The binder covers a surface where a helix of the target, bearing an exposed tryptophan, lies beside loops that mix hydrophobic and polar side chains. The target is a dual specificity protein phosphatase from Cyprinodontoidei fish, possibly a single domain of it, and the binder is a nanobody.

Target sequence: MPRGLGSMASPEVQAGSYETPTASELHRLMWTKKGGNNRMDEVYPRIYIGDMYAAKDKRTLQAHHITHVLNAADGKYNVNTGPSFYRDTAITYYGVEAFDMPSFDLSPFFRPAANFIKNALSLPTGKVFVHCAMGLSRSSTLVLAYLMIHENMTLVDAIKAVSANRNVSPNEGFLEQLRRLDTKLHCH

Starting nanobody: QWQLVESGGGLVQAGGSLRLSCTASGFIFRLIHMAWYRQTAGNEREWVAFITRSGGTDYAKSVKGRFTISRDNAKNTVYLQMNSLKPEDTAVYYCATRTYDPSLGGLRRYWGQGTPVTVSS

Predicted complex (target, then binder):
């Protein structure tokens, strides 16, 4: 491509240089990071990921000033909390009934969950806690999708950001669904 | 309770082969991923190979094509077949896994004791 005039300066001409990594490369990224392993960890400013024990510990959630809870394992056969569990708090609740199986299609929930997170963060005091049973697969997948959709991160950059702060492990199916989202958003 | 025990290390000449084993106990083995790392004196542990619970594999560039990771879920064992060994493969080899700890929370890494491998020129 010539160094020619004007049109060479456009960043959009260079947009196709990023390619979604293979699953193997992404596993390597997650395995090489030494993230936190607490019941809940702040993985991005005002975004926390954690397990069901942190989700049920209202005192700790209130001490962290959590205003919003996204339960990625909603439902009576999962982590059965719901808005009624948080009724004695000021917490806004959103539930996604997802199962931690490679065959489960979490992708229809990517944008609704990402929008919930964005809406929480649009408030100056907003802090969102995203959880599942263990805080490793379903919850991390939804937070990664948020970072890609609303923070314009590549999947690589989102994984680096989250994995630096919490050891996470989306299942193989969720990782593939995230790879498809990455390609759609950042590759043409 | 949770334990990883490596075996199979030793002294071998360059160009030779070794097979390392790592037996896991206390884990639900079919549900965990396994990895091999290695460590030379004065350096951080280096990732060598990875195998998913379903058998998918990945390798460090320096060992790809020479090393093969495999697992036998019936024996709760992961293997590292090391062929075409070089002096720079000399290290202590560790198996590792990560599993959720319900008592403490979080995804925690567990290591074996290590098995030394020496490749003479």
């Amino acid at each position: 491509m010539p160094r020619g005039l004007g049109s060479m300066a456009s960043p959009e001409v260079q947009a196709g240089s990023y390619e979604t990594p293979t699953a193997s490369e992404l596993h390597r990224l997650m395995w090489t990071k030494k993230g936190g392993n607490n019941r809940m960890d702040e993985v991005y400013p005002r975004i926390y990921i954690g397990d069901m024990y942190a989700a049920k510990d209202k005192r700790t959630l209130q001490a962290h000033h959590i205003t919003h809870v996204l339960n990625a394992a909603d439902g009576k056969y999962n982590v059965n909390t719901g808005p009624s569990f948080y009724r004695d708090t000021a917490i806004t609740y959103y539930g996604v009934e997802a199962f931690d199986m490679p065959s489960f299609d979490l992708s229809p929930f990517f944008r609704p969950a990402a929008n919930f997170i964005k809406n929480a963060l649009s408030l100056p005091t907003g802090k969102v806690f995203v959880h599942c049973a263990m805080g490793l697969s379903r919850s991390s997948t939804l937070v990664l999708a948020y970072l890609m959709i609303h923070e314009n991160m590549t999947l690589v950059d989102a994984i680096k950001a989250v994995s630096a702060n919490r050891n996470v492990s989306p299942n193989e199916g969720f990782l593939e669904q995230l790879r498809r989202l990455d390609t759609k958003l950042h590759c043409h | 309770q949770w334990q990883l025990v490596e075996s199979g290390g030793g002294l071998v000449q360059a160009g030779g082969s070794l097979r390392l084993s790592c037996t896991a106990s206390g884990f639900i083995f079919r549900l965990i991923h396994m990895a091999w790392y290695r460590q030379t004196a004065g350096n951080e542990r280096e990732w060598v190979a990875f195998i998913t619970r379903s058998g998918g594999t990945d390798y460090a560039k320096s060992v790809k094509g020479r090393f093969t990771i495999s697992r036998d879920n019936a024996k709760n064992t992961v293997y590292l077949q090391m062929n075409s060994l070089k002096p720079e493969d000399t290290a202590v080899y560790y198996c590792a896994t990560r599993t959720y700890d319900p008592s403490l929370g979080g995804l925690r890494r567990y290591w074996g004791q290590g098995t030394p491998v020496t490749v003479s020129s």

Residues are numbered sequentially along each chain, not by an antibody scheme. All structures and outcomes are computed rather than measured, so every effect on binding is a prediction. Each round makes a change to the working design, the best one so far.

Q: What happens with L107S, which puts a small polar side chain in the binder's CDR3 loop?

A: Predicted binding stays about the same. Leu107 rests against target Leu136 and Asn167, and its backbone hydrogen bonds to Asn167. Serine keeps only the Leu136 contact, while binder Trp47, Phe50 and Arg98 pick up contacts elsewhere, which may offset the loss. The working design keeps leucine.

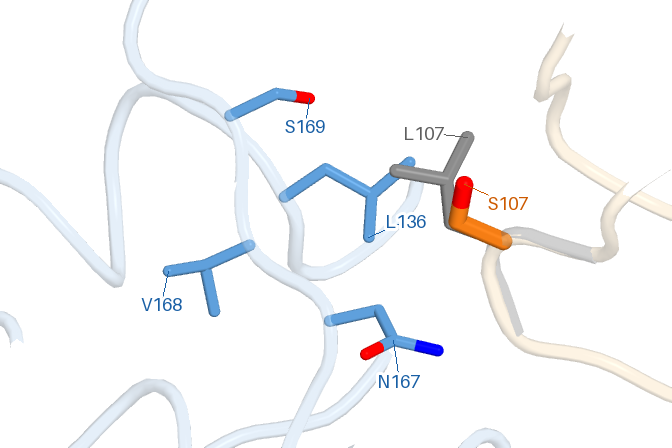
L107S is shown with the old side chain in gray, the new one in orange, and target Leu136, Asn167, Val168 and Ser169 in blue. These views use one predicted model apiece and draw its polar contacts as dashes; the discussion ignores those that don't recur across predictions.

Q: How does Y100R, trading an aromatic ring for a positive charge in CDR3, fare?

A: The calculation has no clear preference, and tyrosine stays. Binder Tyr100 hydrogen bonds to target Arg39 and Asp51 and lies against Asp51, Met134 and Leu136. Arginine touches only Met134, and nearby CDR3 backbone bonds to target Arg39 and Asn37 disappear. New contacts from binder Tyr37, Trp47 and Phe50 to the target helix may compensate.

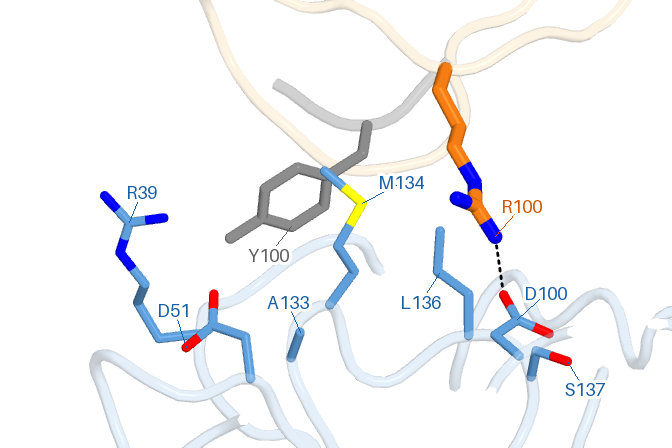
Y100R is shown among target residues including Arg39, Asp51, Met134 and Leu136.

Q: What does R98I, a branched hydrophobic replacement in CDR3, do?

A: The variant is a far poorer predicted binder and is dropped. Arg98 lies against target Trp31, the tryptophan on the helix. With isoleucine, the nanobody cannot be placed reliably on the target, so there are no new contacts to compare. Arginine's reach or its charged tip may be needed here.

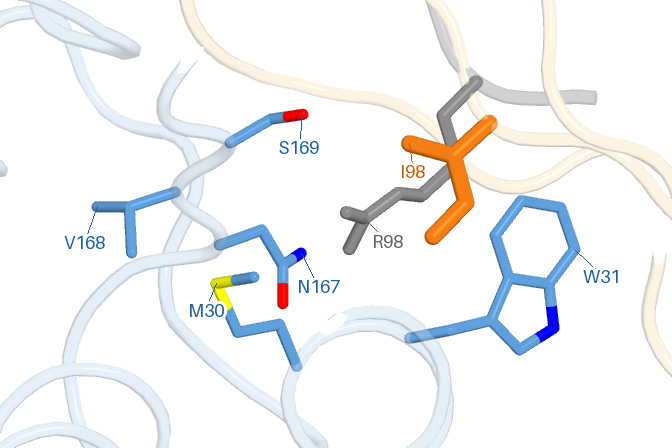
R98I is shown with target Met30, Trp31, Asn167, Val168 and Ser169.

Q: What follows from H33D, which brings an acidic side chain into CDR1?

A: The modelled interaction gets stronger, and H33D joins the working design. Histidine and aspartate both sit against target Trp31, and the only other difference is a lost backbone hydrogen bond between binder Gly106 and target Asn37. The contacts do not explain the gain, though a smaller, negative residue might suit a binding face rich in arginines.

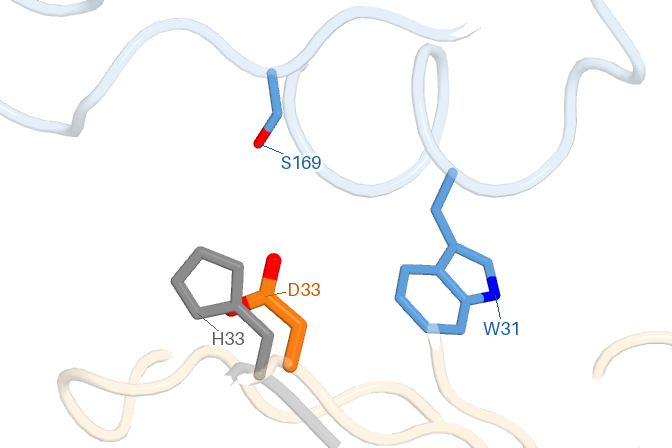
H33D is shown beside target Trp31 and Ser169.

Q: How does the design respond to R108T in CDR3?

A: It is predicted to bind worse, so arginine stays. Arg108 lies along target Asn37 and hydrogen bonds to its backbone. Threonine still bonds to Asn37 but loses the packing. Binder Gly106 regains its bond to Asn37, while Ser103 loses its bond to target Arg39. The shorter side chain probably covers this loop less well.

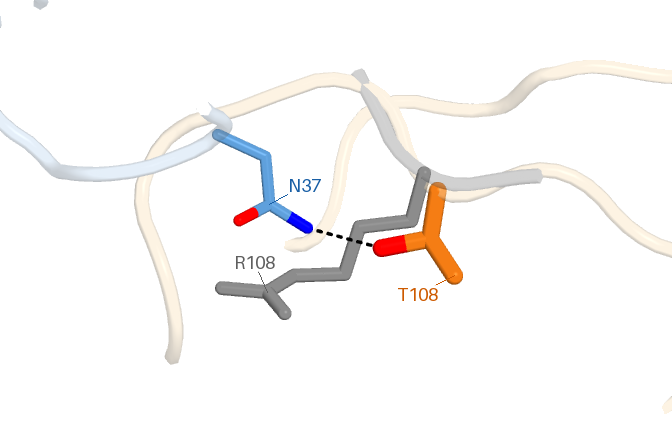
R108T is shown next to target Asn37.

Q: What about T97M, a longer side chain at the base of CDR3?

A: The calculation disfavors it, and threonine is retained. Both residues only graze target Trp31, so the added length brings no new contact. The interface offers no clear reason for the decline, although methionine may fit less well within the nanobody itself.

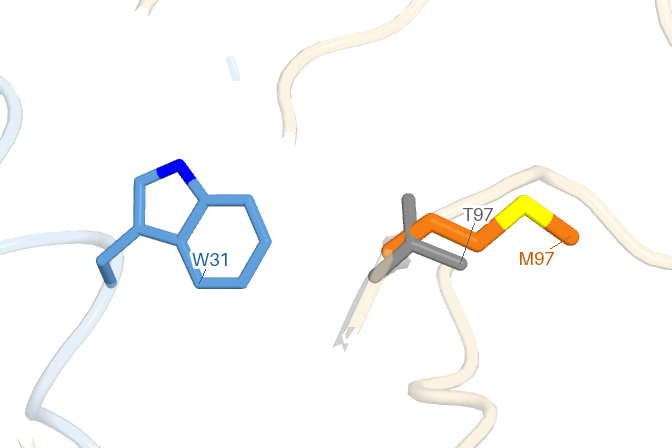
T97M is shown near target Trp31.

Q: What is the effect of R109A, which trims a CDR3 side chain to a methyl group?

A: The modelled interaction is essentially unchanged. Arg109 hydrogen bonds to the backbone of target Trp31, whereas alanine makes no lasting contact. That bond seems to add little, as can happen when water is an equally good partner. The working design keeps Arg109.

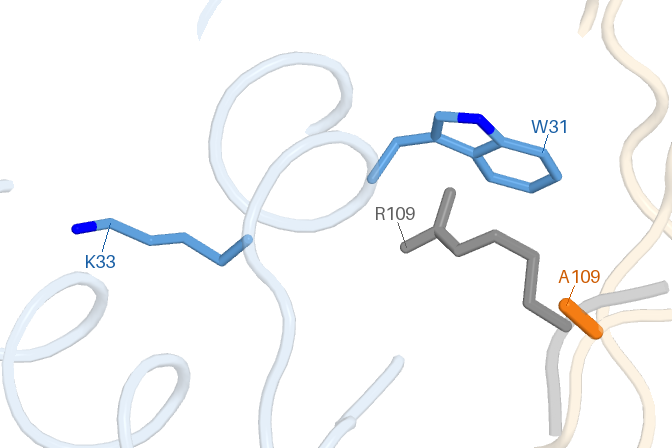
R109A is shown with target Trp31 and Lys33.

Q: How does S103D, adding a negative charge to CDR3, turn out?

A: It is predicted to bind about as well, and serine stays. Both residues hydrogen bond to target Arg39 through their own backbone, which does not require a particular side chain. Aspartate forms no salt bridge despite the positive charge nearby.

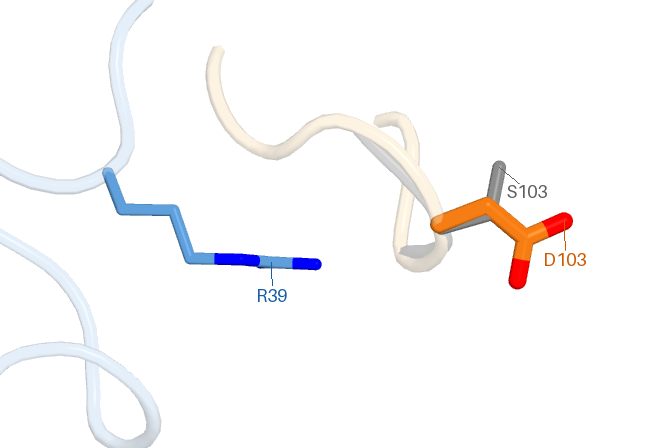
S103D is shown beside target Arg39.

Q: What does L107E, placing a carboxylate in CDR3, do?

A: It is predicted to bind far worse and is discarded. Leucine contacts target Leu136 and Asn167, but glutamate yields no trustworthy model of the complex. Since serine is tolerated, losing leucine is unlikely to be the whole cause. A charge beside hydrophobic Leu136 is a plausible penalty.

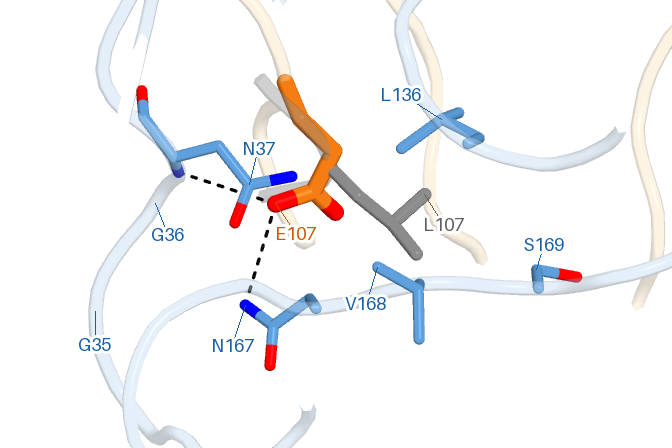
L107E is shown among target residues including Asn37, Leu136, Asn167 and Val168.

Q: What happens when Y100F removes the hydroxyl from this CDR3 ring?

A: The variant is a better predicted binder, making the working design H33D+Y100F. Phenylalanine stays against target Met134 and Leu136 and gives up the hydrogen bond and packing with Asp51.

Elsewhere, the backbone of binder Leu107 gains a bond to target Asn37, and binder Asp58 meets the like-charged target Glu25. Hydrogen bonds from binder Tyr37, Ser54 and Pro102 to target Trp31, Glu172 and Arg39, respectively, are lost. A purely hydrophobic ring may let the loop settle more comfortably, outweighing the lost bonds.

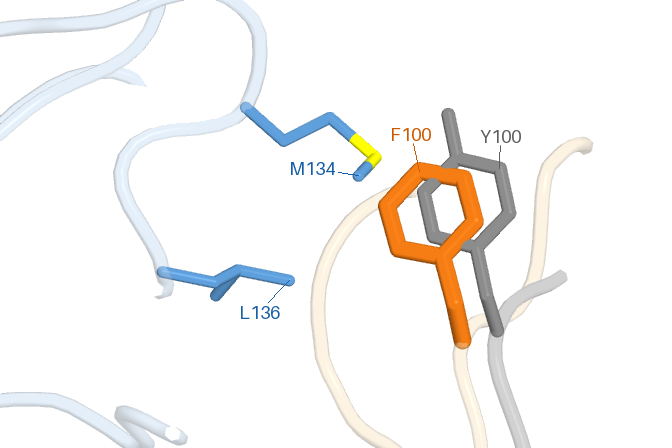
Y100F is shown with target Met134 and Leu136, with the old binder laid onto the new pose.

Q: How does T99V, swapping a hydroxyl for a methyl group in CDR3, fare?

A: The calculation favors it, and the working design becomes H33D+T99V+Y100F. Neither residue keeps in contact with the target, so direct contacts cannot account for this. Valine has nearly the shape of threonine and may help the loop's internal packing.

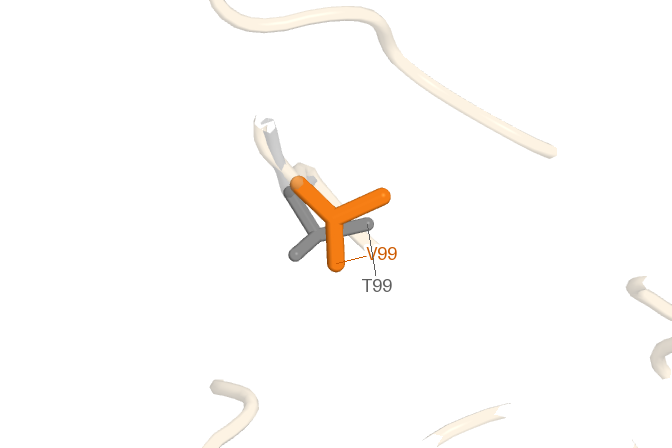
T99V is shown with no target residue close enough to be drawn.

Q: What does F100Y do, restoring the hydroxyl now that Val99 is next door?

A: The modelled interaction gets much weaker, and Phe100 stays. Tyrosine keeps the contacts with target Met134 and Leu136 and bonds to Asp51 again, while other CDR3 bonds to target Arg39 and Asn37 return. The closeness of binder Asp58 to target Glu25 is also relieved.

However, binder Asp33 loses a hydrogen bond to target His27, and binder Phe50 comes away from Trp31. Engaging Asp51 may draw the nanobody out of a better fit on the helix. In both directions, the predictions prefer phenylalanine.

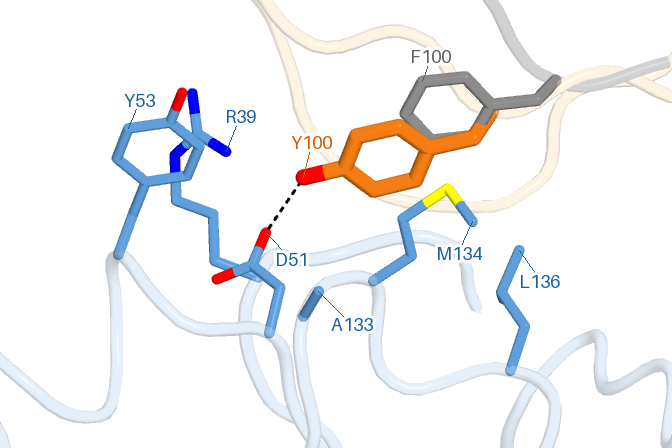
F100Y is shown among target residues including Arg39, Asp51, Met134 and Leu136.

Q: What comes of L107Q, a neutral amide at this CDR3 position?

A: The variant is a poorer predicted binder, so leucine remains. Leu107 now nestles against target Leu136, Asn167 and Val168, with backbone bonds to Asn37 and Asn167. Glutamine retains only the Asn167 packing and the Asn37 bond. Binder Arg98 also shifts its hydrogen bonding from the backbone of target Met30 and Val168 to that of Trp31, and binder Tyr37 leaves Trp31. Taken with serine and glutamate, this suggests that longer polar side chains disturb the site more than a small one does.

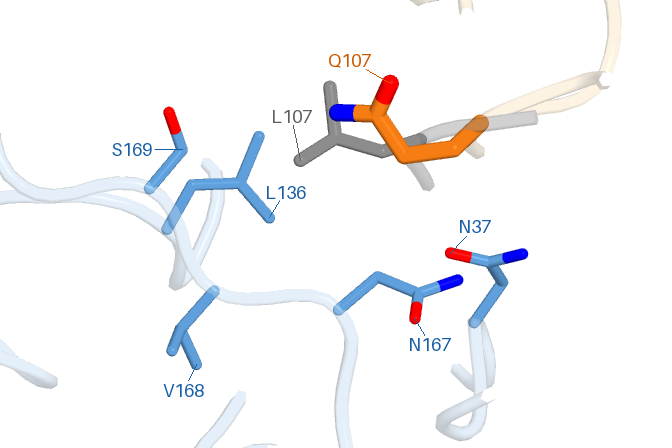
L107Q is shown with target Asn37, Leu136, Asn167, Val168 and Ser169.

Q: How does R98W, putting a large aromatic ring in CDR3, turn out?

A: It is strongly disfavored by the calculation and is not kept. In the working design, Arg98 lies against target Trp31 and hydrogen bonds to the backbone of Met30 and Val168. The tryptophan variant finds no dependable binding position. A rigid ring probably cannot reproduce the way arginine reaches backbone carbonyls on separate target segments.

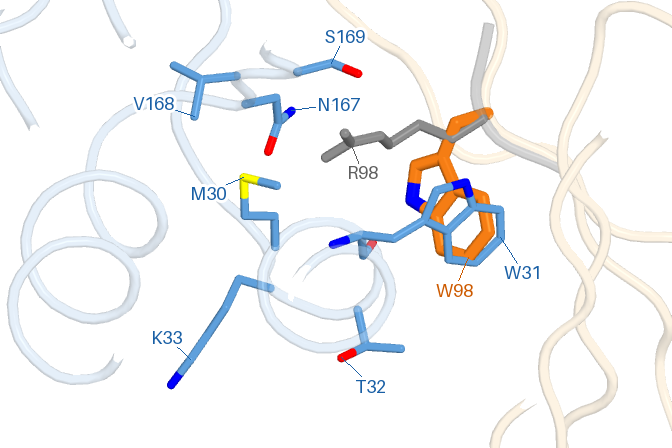
R98W is shown near target Met30, Trp31 and Val168, with the variant laid onto the earlier design's pose.

Q: What does R98N, a short polar residue at the same position, do?

A: It is predicted to bind much worse, and Arg98 stays. Asparagine touches target Trp31 and bonds to its backbone, but the links to Met30 and Val168 vanish. Binder Phe100 gains a contact with target Asn37, while binder Trp47 loses target Thr32, and Leu107 loses its Leu136 contact and Asn37 bond. Touching Trp31 appears insufficient: isoleucine, tryptophan and asparagine all lack arginine's combination of flexible reach and positive charge.

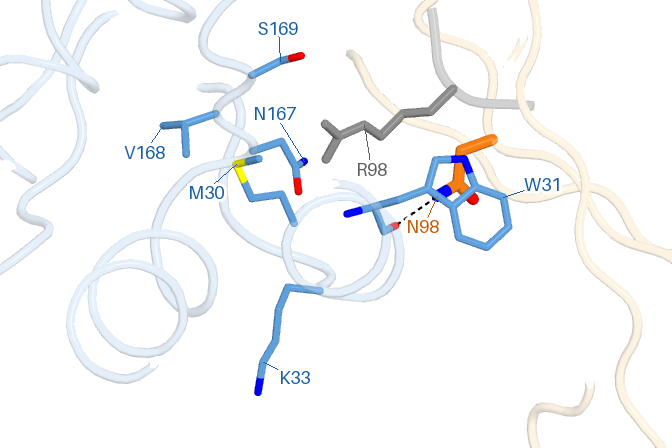
R98N is shown among target residues including Met30, Trp31 and Val168.

The best design overall is H33D+T99V+Y100F. It is predicted to bind far better than the starting nanobody, and its interface is modelled with confidence.

Final nanobody: QWQLVESGGGLVQAGGSLRLSCTASGFIFRLIDMAWYRQTAGNEREWVAFITRSGGTDYAKSVKGRFTISRDNAKNTVYLQMNSLKPEDTAVYYCATRVFDPSLGGLRRYWGQGTPVTVSS

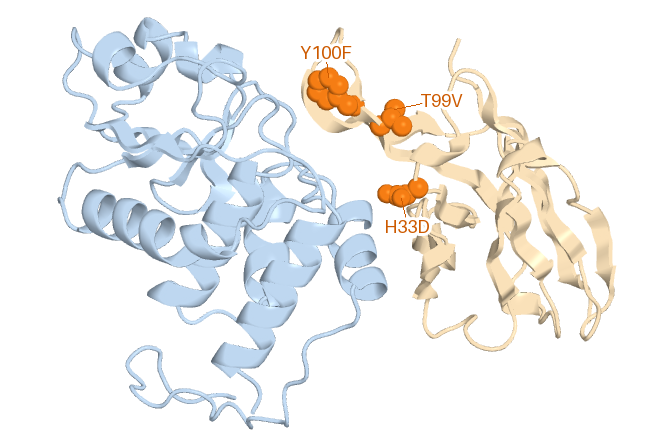
The final complex is shown with the target in pale blue, the binder in pale orange, and the side chains that differ from the start as orange spheres.

The predictions favor a binder that grips the target helix and the neighboring loops together. On the helix, binder Asp33, Ala35, Tyr37 and Phe50 surround target Trp31, and Asp33, preferred over histidine, also bonds to His27. Binder Trp47 and Phe50 lie against target Arg28, which forms a salt bridge with binder Asp58, though these binder positions are untested.

In CDR3, the calculation favors arginine at 98 to bridge the backbone of target Met30 and Val168, phenylalanine at 100 against Met134 and Leu136, and leucine at 107 beside Leu136 and Val168, although serine is tolerated there in the starting design. It also prefers arginine at 108, along target Asn37, and valine at 99, each over threonine. The side chains at binder positions 103 and 109 appear to matter less.

The predictions argue against replacing binder Arg98, putting a long polar or acidic residue at 107, placing methionine at 97, or restoring the hydroxyl at 100. On this surface, they seem to reward a good fit around target Trp31 and Leu136 more than extra hydrogen bonds to Arg39 and Asp51.